# A nanobody against the helical face of SdhE

The surface this nanobody covers on SdhE, an FAD assembly factor from Arthrobacter, is mostly helical, with a short loop alongside. One stretch presents a tryptophan among leucines and basic residues, while another mixes acidic side chains with a tyrosine and a histidine.

Target sequence: MEASHLDKQRKLTWLAIRTADLNLQDVWVRYFSLAGSVDEYELDAYLHGLIVLPPLECDLIAEAVNELIDEIPPLPRAPYRADLST

Starting nanobody (VHH): QLQLVESGGGLVQAGGSLRLSCTASGSTDAMGWFRQGPGKEREFVAYISRTFGGPYYADSVKGRFTISRDNAKNTLYLQMNSLKSEDTAVYYCAASYIEGVILYSVWGKGTRVTVSS

The two are predicted to dock like this:
Amino acid sequence: MEASHLDKQRKLTWLAIRTADLNLQDVWVRYFSLAGSVDEYELDAYLHGLIVLPPLECDLIAEAVNELIDEIPPLPRAPYRADLST
Amino acid sequence: QLQLVESGGGLVQAGGSLRLSCTASGSTDAMGWFRQGPGKEREFVAYISRTFGGPYYADSVKGRFTISRDNAKNTLYLQMNSLKSEDTAVYYCAASYIEGVILYSVWGKGTRVTVSS
Repeated sequence: MEASHLDKQRKLTWLAIRTADLNLQDVWVRYFSLAGSVDEYELDAYLHGLIVLPPLECDLIAEAVNELIDEIPPLPRAPYRADLST
Repeated sequence: QLQLVESGGGLVQAGGSLRLSCTASGSTDAMGWFRQGPGKEREFVAYISRTFGGPYYADSVKGRFTISRDNAKNTLYLQMNSLKSEDTAVYYCAASYIEGVILYSVWGKGTRVTVSS
């Protein structure tokens, strides 16, 4: 059985969402703002591997995910002793 | 590996009712019902989402079908009322579950529903 590019995109999109700890409602809201036409339950079912969406809609979901990832603030860094004397 | 077993299909006259069951061998995150009629592609029927709630229905079944879920029994139900001949199909249960960061999806073997007039 051979993997499809559509299912590989879905799996990697899910991995990105999970690894970045994104909220699916925030993903759908961002996707909607990008003129996505898929309902929130269809987006959820797509990510869970239960339905297939048109390739353009899948790319819009990926864009939404990437925009949210780009907005994650950087983690705080530990200071050196010298940073504290100024 | 998660397994799904559908039951409750059969032959029923138009206007009749059937209740389908789908029992999962473990916990699931999302579950739904799909169907494939003779010579047709598989189509969405009803879905319950943990994230967006639900239930959600295809337009063709709204008001006639009711999806419900018993998490204690790992069982999904589809109550089908006011059945029509166009509801004749093999009905499939589908579910997803998450282990770590990997999402798995599974489908049942299907249960046949035949609506005669």

All structures here are modelled, so the outcomes are predictions, not measurements. Residues are numbered sequentially along each chain, without an antibody numbering scheme. Each trial makes one edit to the template, the best binder so far, and is judged against it.

## Contacts around the target's His48 and Tyr41

Q: The binder's Ser96 rests against the target's His48. What does S96I do?

A: The modelled interface deteriorates, and the variant has no reliable pose. Isoleucine's branched side chain may need more room than this spot offers.

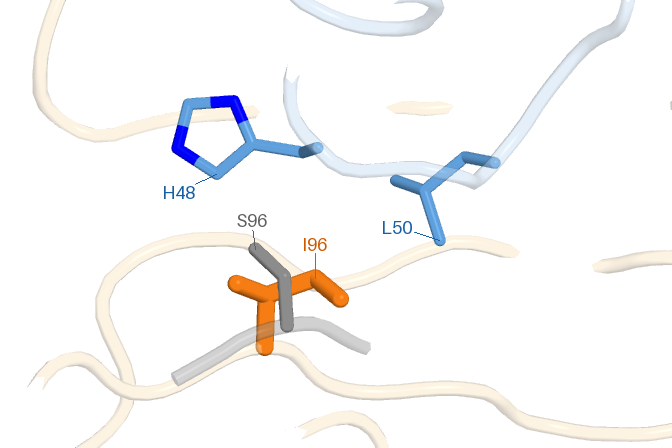
S96I beside target His48 and Leu50, with the old side chain gray, the new one orange and target residues blue. These views use one predicted model apiece and draw its polar contacts as dashes; the text goes by what most predictions agree on, which may be fewer bonds.

Q: Binder Tyr47 lies against target Tyr41, Asp44, Ala45 and Leu50, and hydrogen-bonds to Asp44. How does Y47N fare?

A: The modelled interface deteriorates, leaving the binder's placement uncertain. Asparagine can form hydrogen bonds, but probably lacks the ring's reach and broad surface.

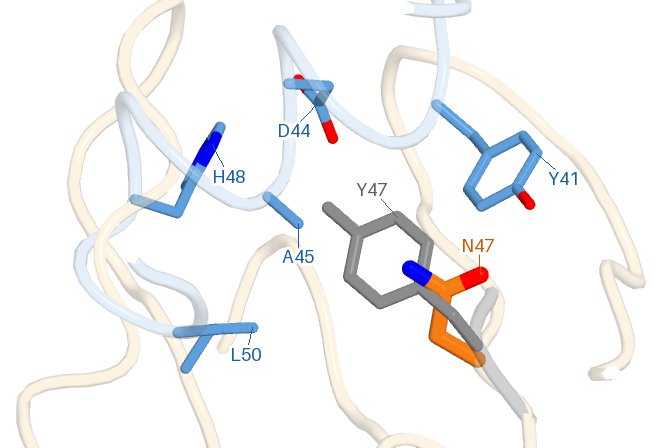
Y47N laid onto the template's pose, with target Tyr41, Asp44, Ala45, His48 and Leu50.

Q: What about L103I, where the binder's leucine touches target Trp14 and His48?

A: The prediction is essentially unchanged, and Leu103 stays. Isoleucine meets the same partners, suggesting that either shape of this aliphatic side chain fits.

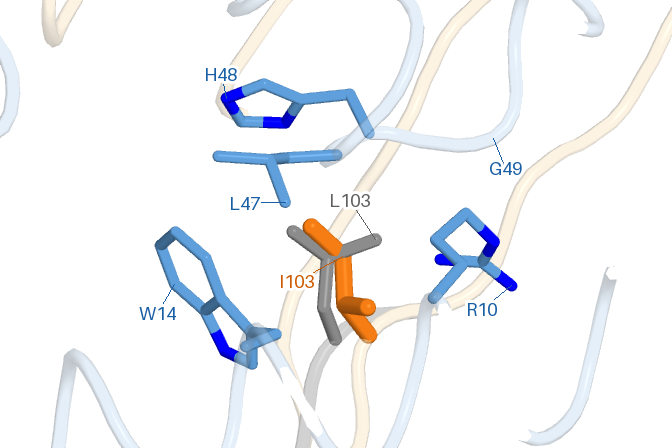
L103I among target Arg10, Trp14, Leu47, His48 and Gly49.

Q: Binder Tyr56 leans on target Tyr41. What follows from Y56W?

A: The modelled interface holds steady, so the edit is not kept. Tryptophan touches target Glu42 as well as Tyr41, while Tyr41 trades its contact with binder Phe44 for one with Phe52. The larger ring seems to rearrange the packing without a net benefit.

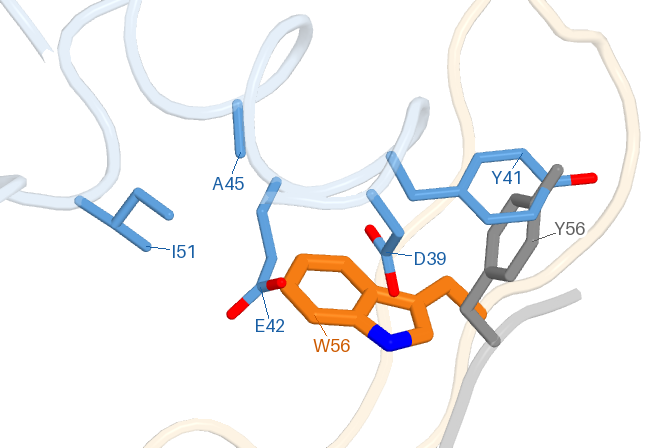
Y56W near target Tyr41, Glu42 and Ala45.

## Along the helix bearing the target's Trp14

Q: Binder Ile102 only grazes target Trp14. What happens with I102W?

A: The modelled interface improves greatly, and Trp102 enters the template. It lies across target Lys11, Leu12 and Leu15. Elsewhere, binder Val101 gives up Leu15, and binder Asp29 reaches target His48. The broad indole ring probably covers nonpolar surface that isoleucine leaves exposed, which can include the hydrocarbon stem of a lysine.

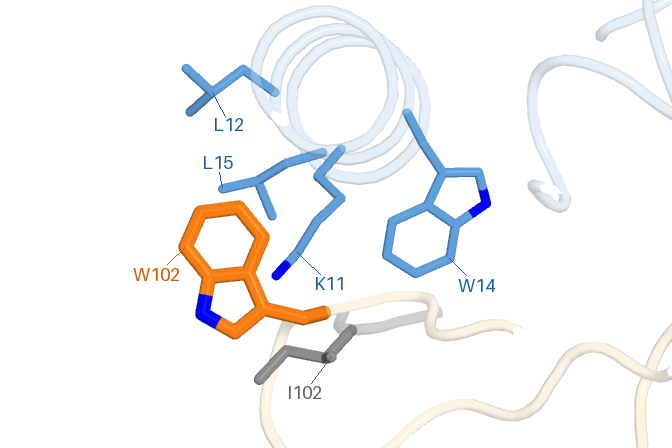
I102W with target Lys11, Leu12, Trp14 and Leu15.

Q: Binder Ile98 sits against target Trp14. Does trimming it with I98V matter?

A: The modelled interface hardly changes, and the template keeps isoleucine. Valine still reaches Trp14, so the missing carbon appears to contribute little.

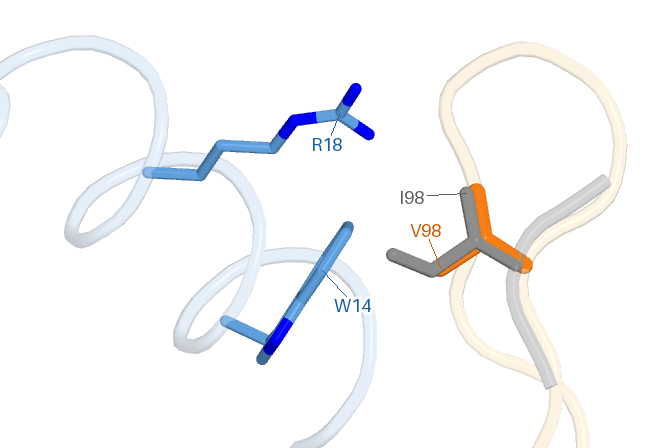
I98V beside target Trp14 and Arg18.

Q: And I98Y, which puts an aromatic ring at that same Trp14 contact?

A: Again the prediction is about level, and Ile98 remains. Tyrosine hydrogen-bonds to Trp14 in place of the packing, while binder Val101 picks up target Leu15 and binder Tyr104 meets target Lys11. This position seems to tolerate several ways of meeting the tryptophan.

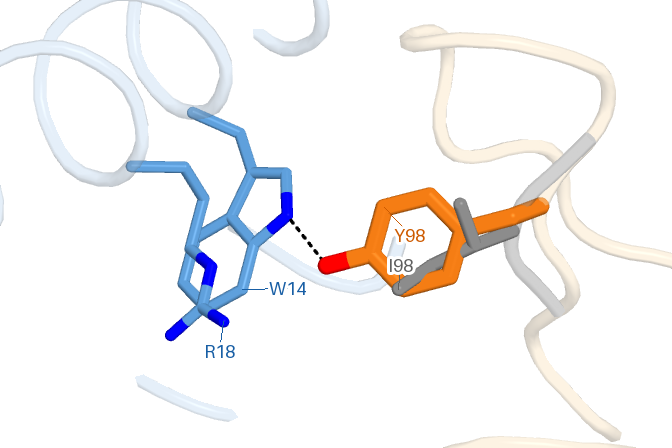
I98Y beside target Trp14 and Arg18.

## The target's histidine and tyrosine rings

Q: Binder Asp29 now touches target His48. What comes of lengthening it with D29E?

A: The modelled interface improves, and Glu29 is carried forward. It still touches His48, and binder Tyr104 gains contact with target Lys11. Extra reach may seat the acid more comfortably, but the contacts do not settle the cause: the Tyr104 contact also appears with I98Y, without benefit.

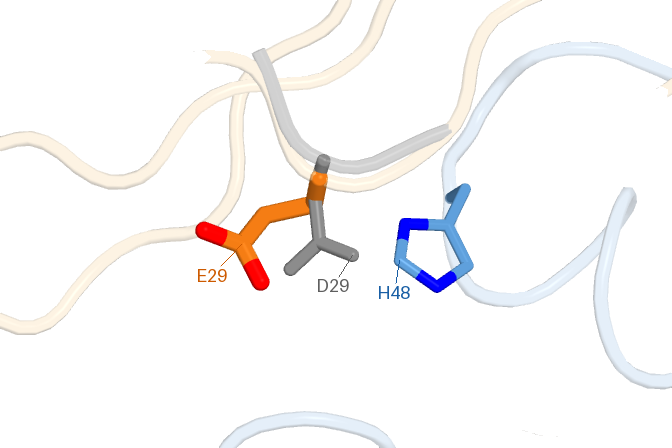
D29E next to target His48.

Q: In this template, binder Ser96 both touches and hydrogen-bonds to target His48. How does S96V turn out?

A: The modelled interface deteriorates sharply, and no dependable pose emerges. Valine has no hydroxyl for that bond and, like isoleucine, may crowd the histidine.

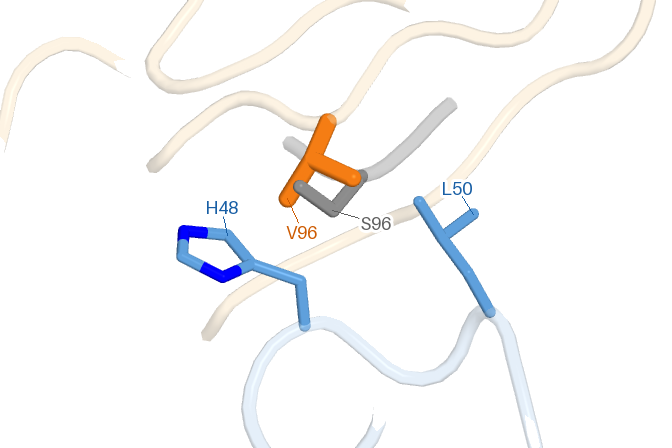
S96V with target His48 and Leu50.

Q: Y56E replaces the binder's ring against target Tyr41 with an acid. What is the result?

A: This edit improves the modelled interface and joins the template. Glu56 keeps the Tyr41 contact, and binder Thr51 gains a hydrogen bond to target His48. A slimmer, more flexible side chain than tyrosine or tryptophan may let the neighbouring loop settle. No salt bridge appears, so the role of the charge is unclear.

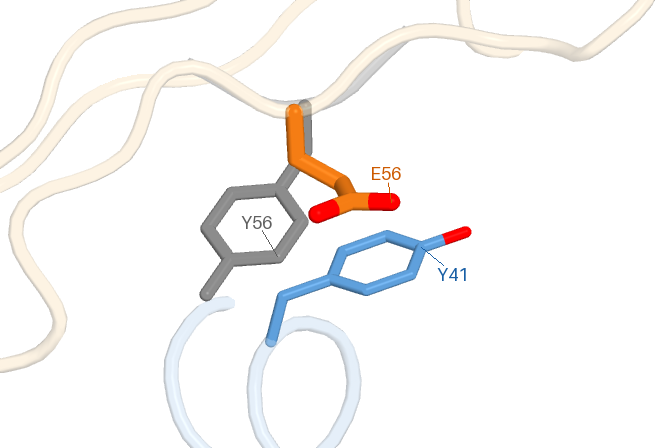
Y56E next to target Tyr41.

## From the target's Trp14 to its acidic patch

Q: Binder Leu103 contacts target Trp14 and His48, and its backbone hydrogen-bonds to target Arg10. What does L103F bring?

A: The modelled interface deteriorates badly. Phenylalanine keeps those contacts and adds target Arg18, while binder Val101 regains target Leu15. Around Trp14, binder Ile98 loses contact and Thr51 gains it. Since isoleucine is tolerated at 103, the bulkier ring probably distorts the fit even as it touches more of the target.

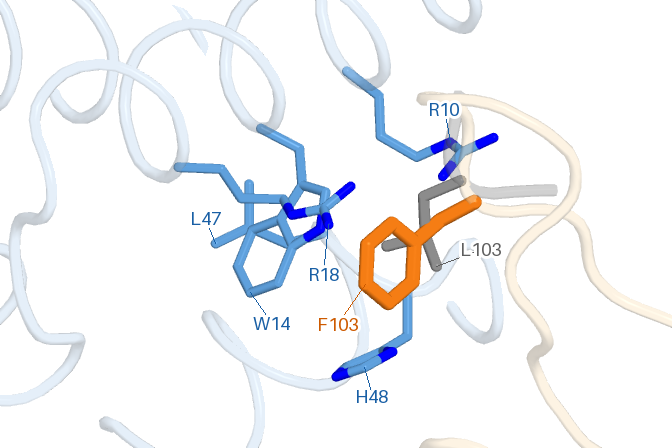
L103F among target Arg10, Trp14, Arg18, Leu47 and His48.

Q: Binder Ser49 hydrogen-bonds to target Asp44. What if S49K sets a positive charge there?

A: A large deterioration of the modelled interface follows. Lysine does form a salt bridge with Asp44, but binder Tyr47 loses its packing there and its bond to the backbone of target Ala45. The bond from binder Thr51 to His48 goes too. The long side chain likely disrupts more than the charge pair repays.

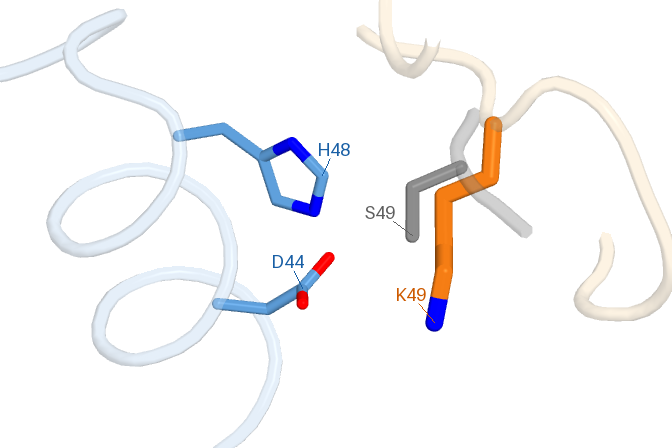
S49K with target Asp44 and His48.

Q: Binder Tyr47 now touches target Asp44, Ala45 and Leu50, hydrogen-bonding to Asp44 and the Ala45 backbone. How does Y47M do?

A: The modelled interface deteriorates severely, and the binder cannot be placed with confidence. Methionine is hydrophobic, but presumably cannot stand in for a flat ring tipped with a hydroxyl.

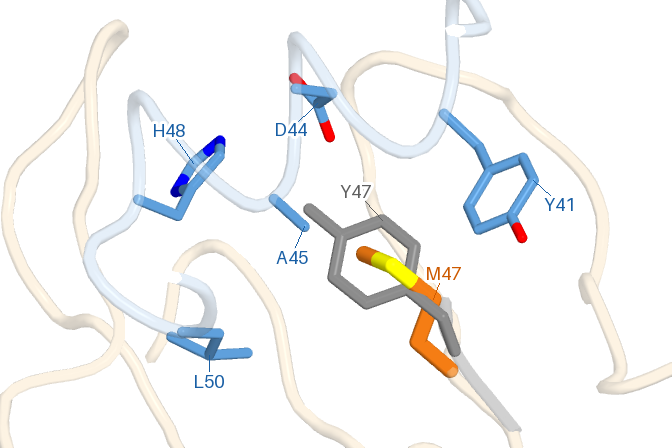
Y47M laid onto the template's pose, with target Tyr41, Asp44, Ala45, His48 and Leu50.

Q: Binder Phe52 nestles among target Leu24, Glu40, Tyr41 and Asp44. What is the effect of F52N?

A: The modelled interface deteriorates steeply, with no trustworthy pose to inspect. Despite its acids, this patch probably favors a large nonpolar face, which small, polar asparagine cannot supply.

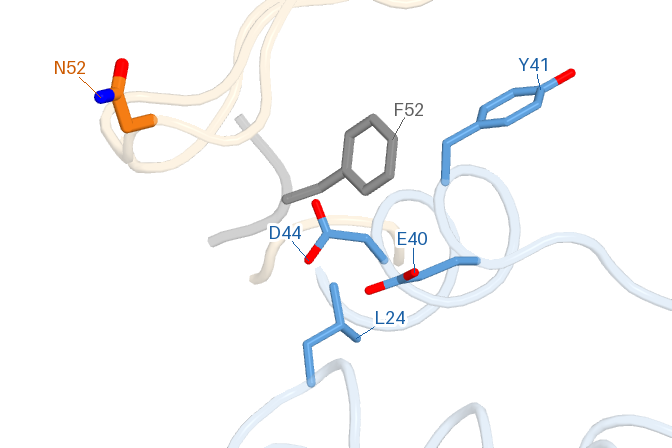
F52N laid onto the template's pose, with target Leu24, Glu40, Tyr41 and Asp44.

## Beside the target's Leu50 loop

Q: Y47W enlarges the binder ring that spans target Asp44, Ala45 and Leu50. How does it compare?

A: Here the modelled interface deteriorates greatly. Tryptophan touches target His48 and Leu50 but makes none of tyrosine's hydrogen bonds. Binder Phe44 also leaves target Tyr41, and binder Thr51 loses its bond to His48. Being aromatic is apparently not enough at this position.

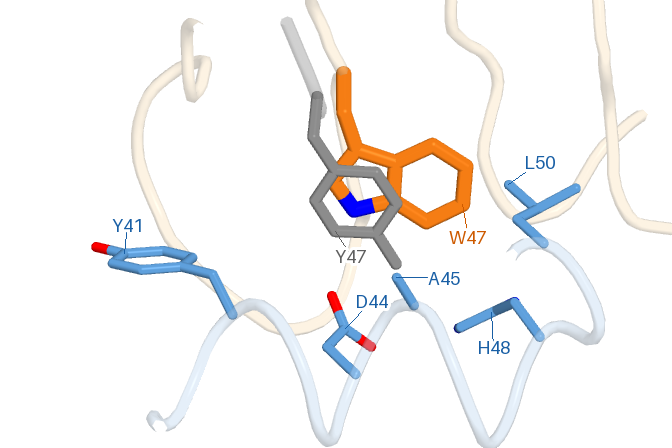
Y47W among target Tyr41, Asp44, Ala45, His48 and Leu50.

Q: S96N swaps the binder hydroxyl that bonds to target His48 for an amide. What happens?

A: The modelled interface deteriorates heavily, and the pose is uncertain. Polar asparagine fares poorly, as nonpolar valine and isoleucine do, which points to size as the likely shared problem.

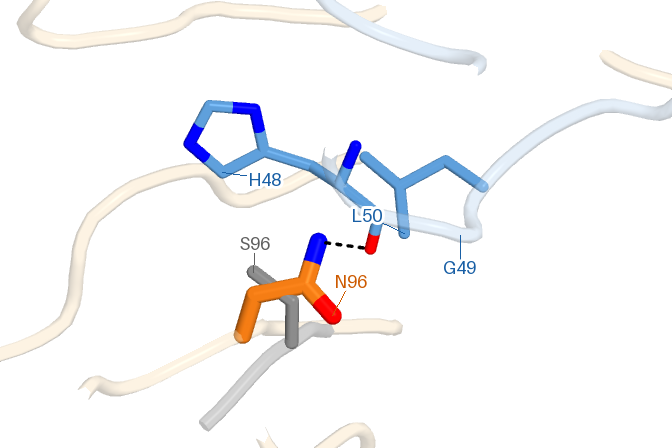
S96N with target His48, Gly49 and Leu50.

Q: Binder Met31 just brushes target Leu50. What does M31E change?

A: The modelled interface stays much the same, and Met31 is retained. Glutamate is equally marginal to Leu50, which may be why such different chemistry matters so little.

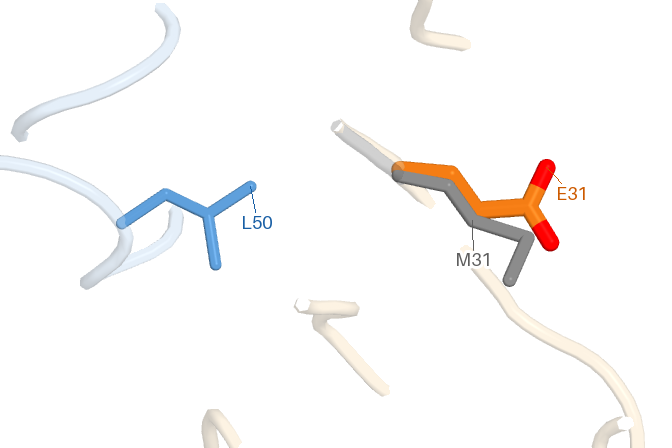
M31E near target Leu50.

Q: How does Y47N fare on the current template, where binder Tyr47 bonds to target Asp44 and Ala45 and touches Leu50?

A: This time the modelled interface deteriorates by a wide margin, again without a credible pose. The gains elsewhere do not appear to make up for losing the tyrosine.

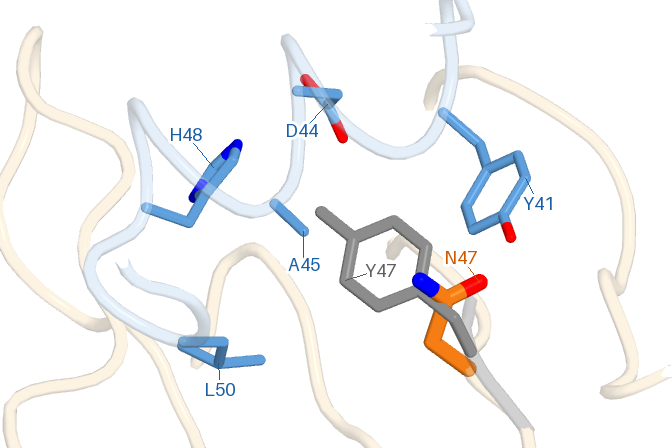
Y47N laid onto the current template's pose, with target Tyr41, Asp44, Ala45, His48 and Leu50.

## The whole interface

The best design in the series carries I102W, D29E and Y56E. Its modelled interface improves greatly on the starting one and is predicted with confidence.

Final nanobody: QLQLVESGGGLVQAGGSLRLSCTASGSTEAMGWFRQGPGKEREFVAYISRTFGGPEYADSVKGRFTISRDNAKNTLYLQMNSLKSEDTAVYYCAASYIEGVWLYSVWGKGTRVTVSS

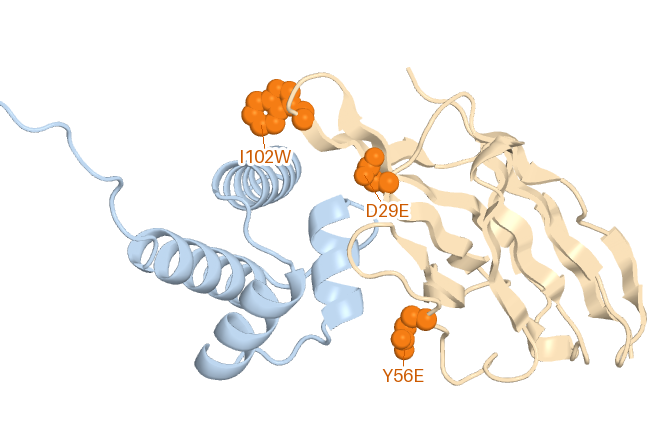
The final complex, with the target pale blue, the binder pale orange and the side chains changed by D29E, Y56E and I102W as orange spheres.

The predictions favor a binder built around aromatic side chains with distinct jobs. Tyr47 combines packing with hydrogen bonds to target Asp44 and Ala45, Phe52 covers the patch around target Leu24 and Tyr41, and Trp102 spreads over target Lys11, Leu12 and Leu15.

Near them, small hydroxyl-bearing residues are preferred: Ser49 for target Asp44 and Ser96 for target His48, which binder Thr51 also bonds to. Binder position 103 suits a medium aliphatic side chain against target Trp14 and His48. Glutamate is favored at binder positions 29 and 56, for less certain reasons, while 31 and 98 accept the alternatives tried.

In these models, the edits to avoid are those that replace the binder's Tyr47, strip the ring from Phe52, or add bulk at 49, 96 or 103, even when the larger side chain offers a salt bridge or an extra contact.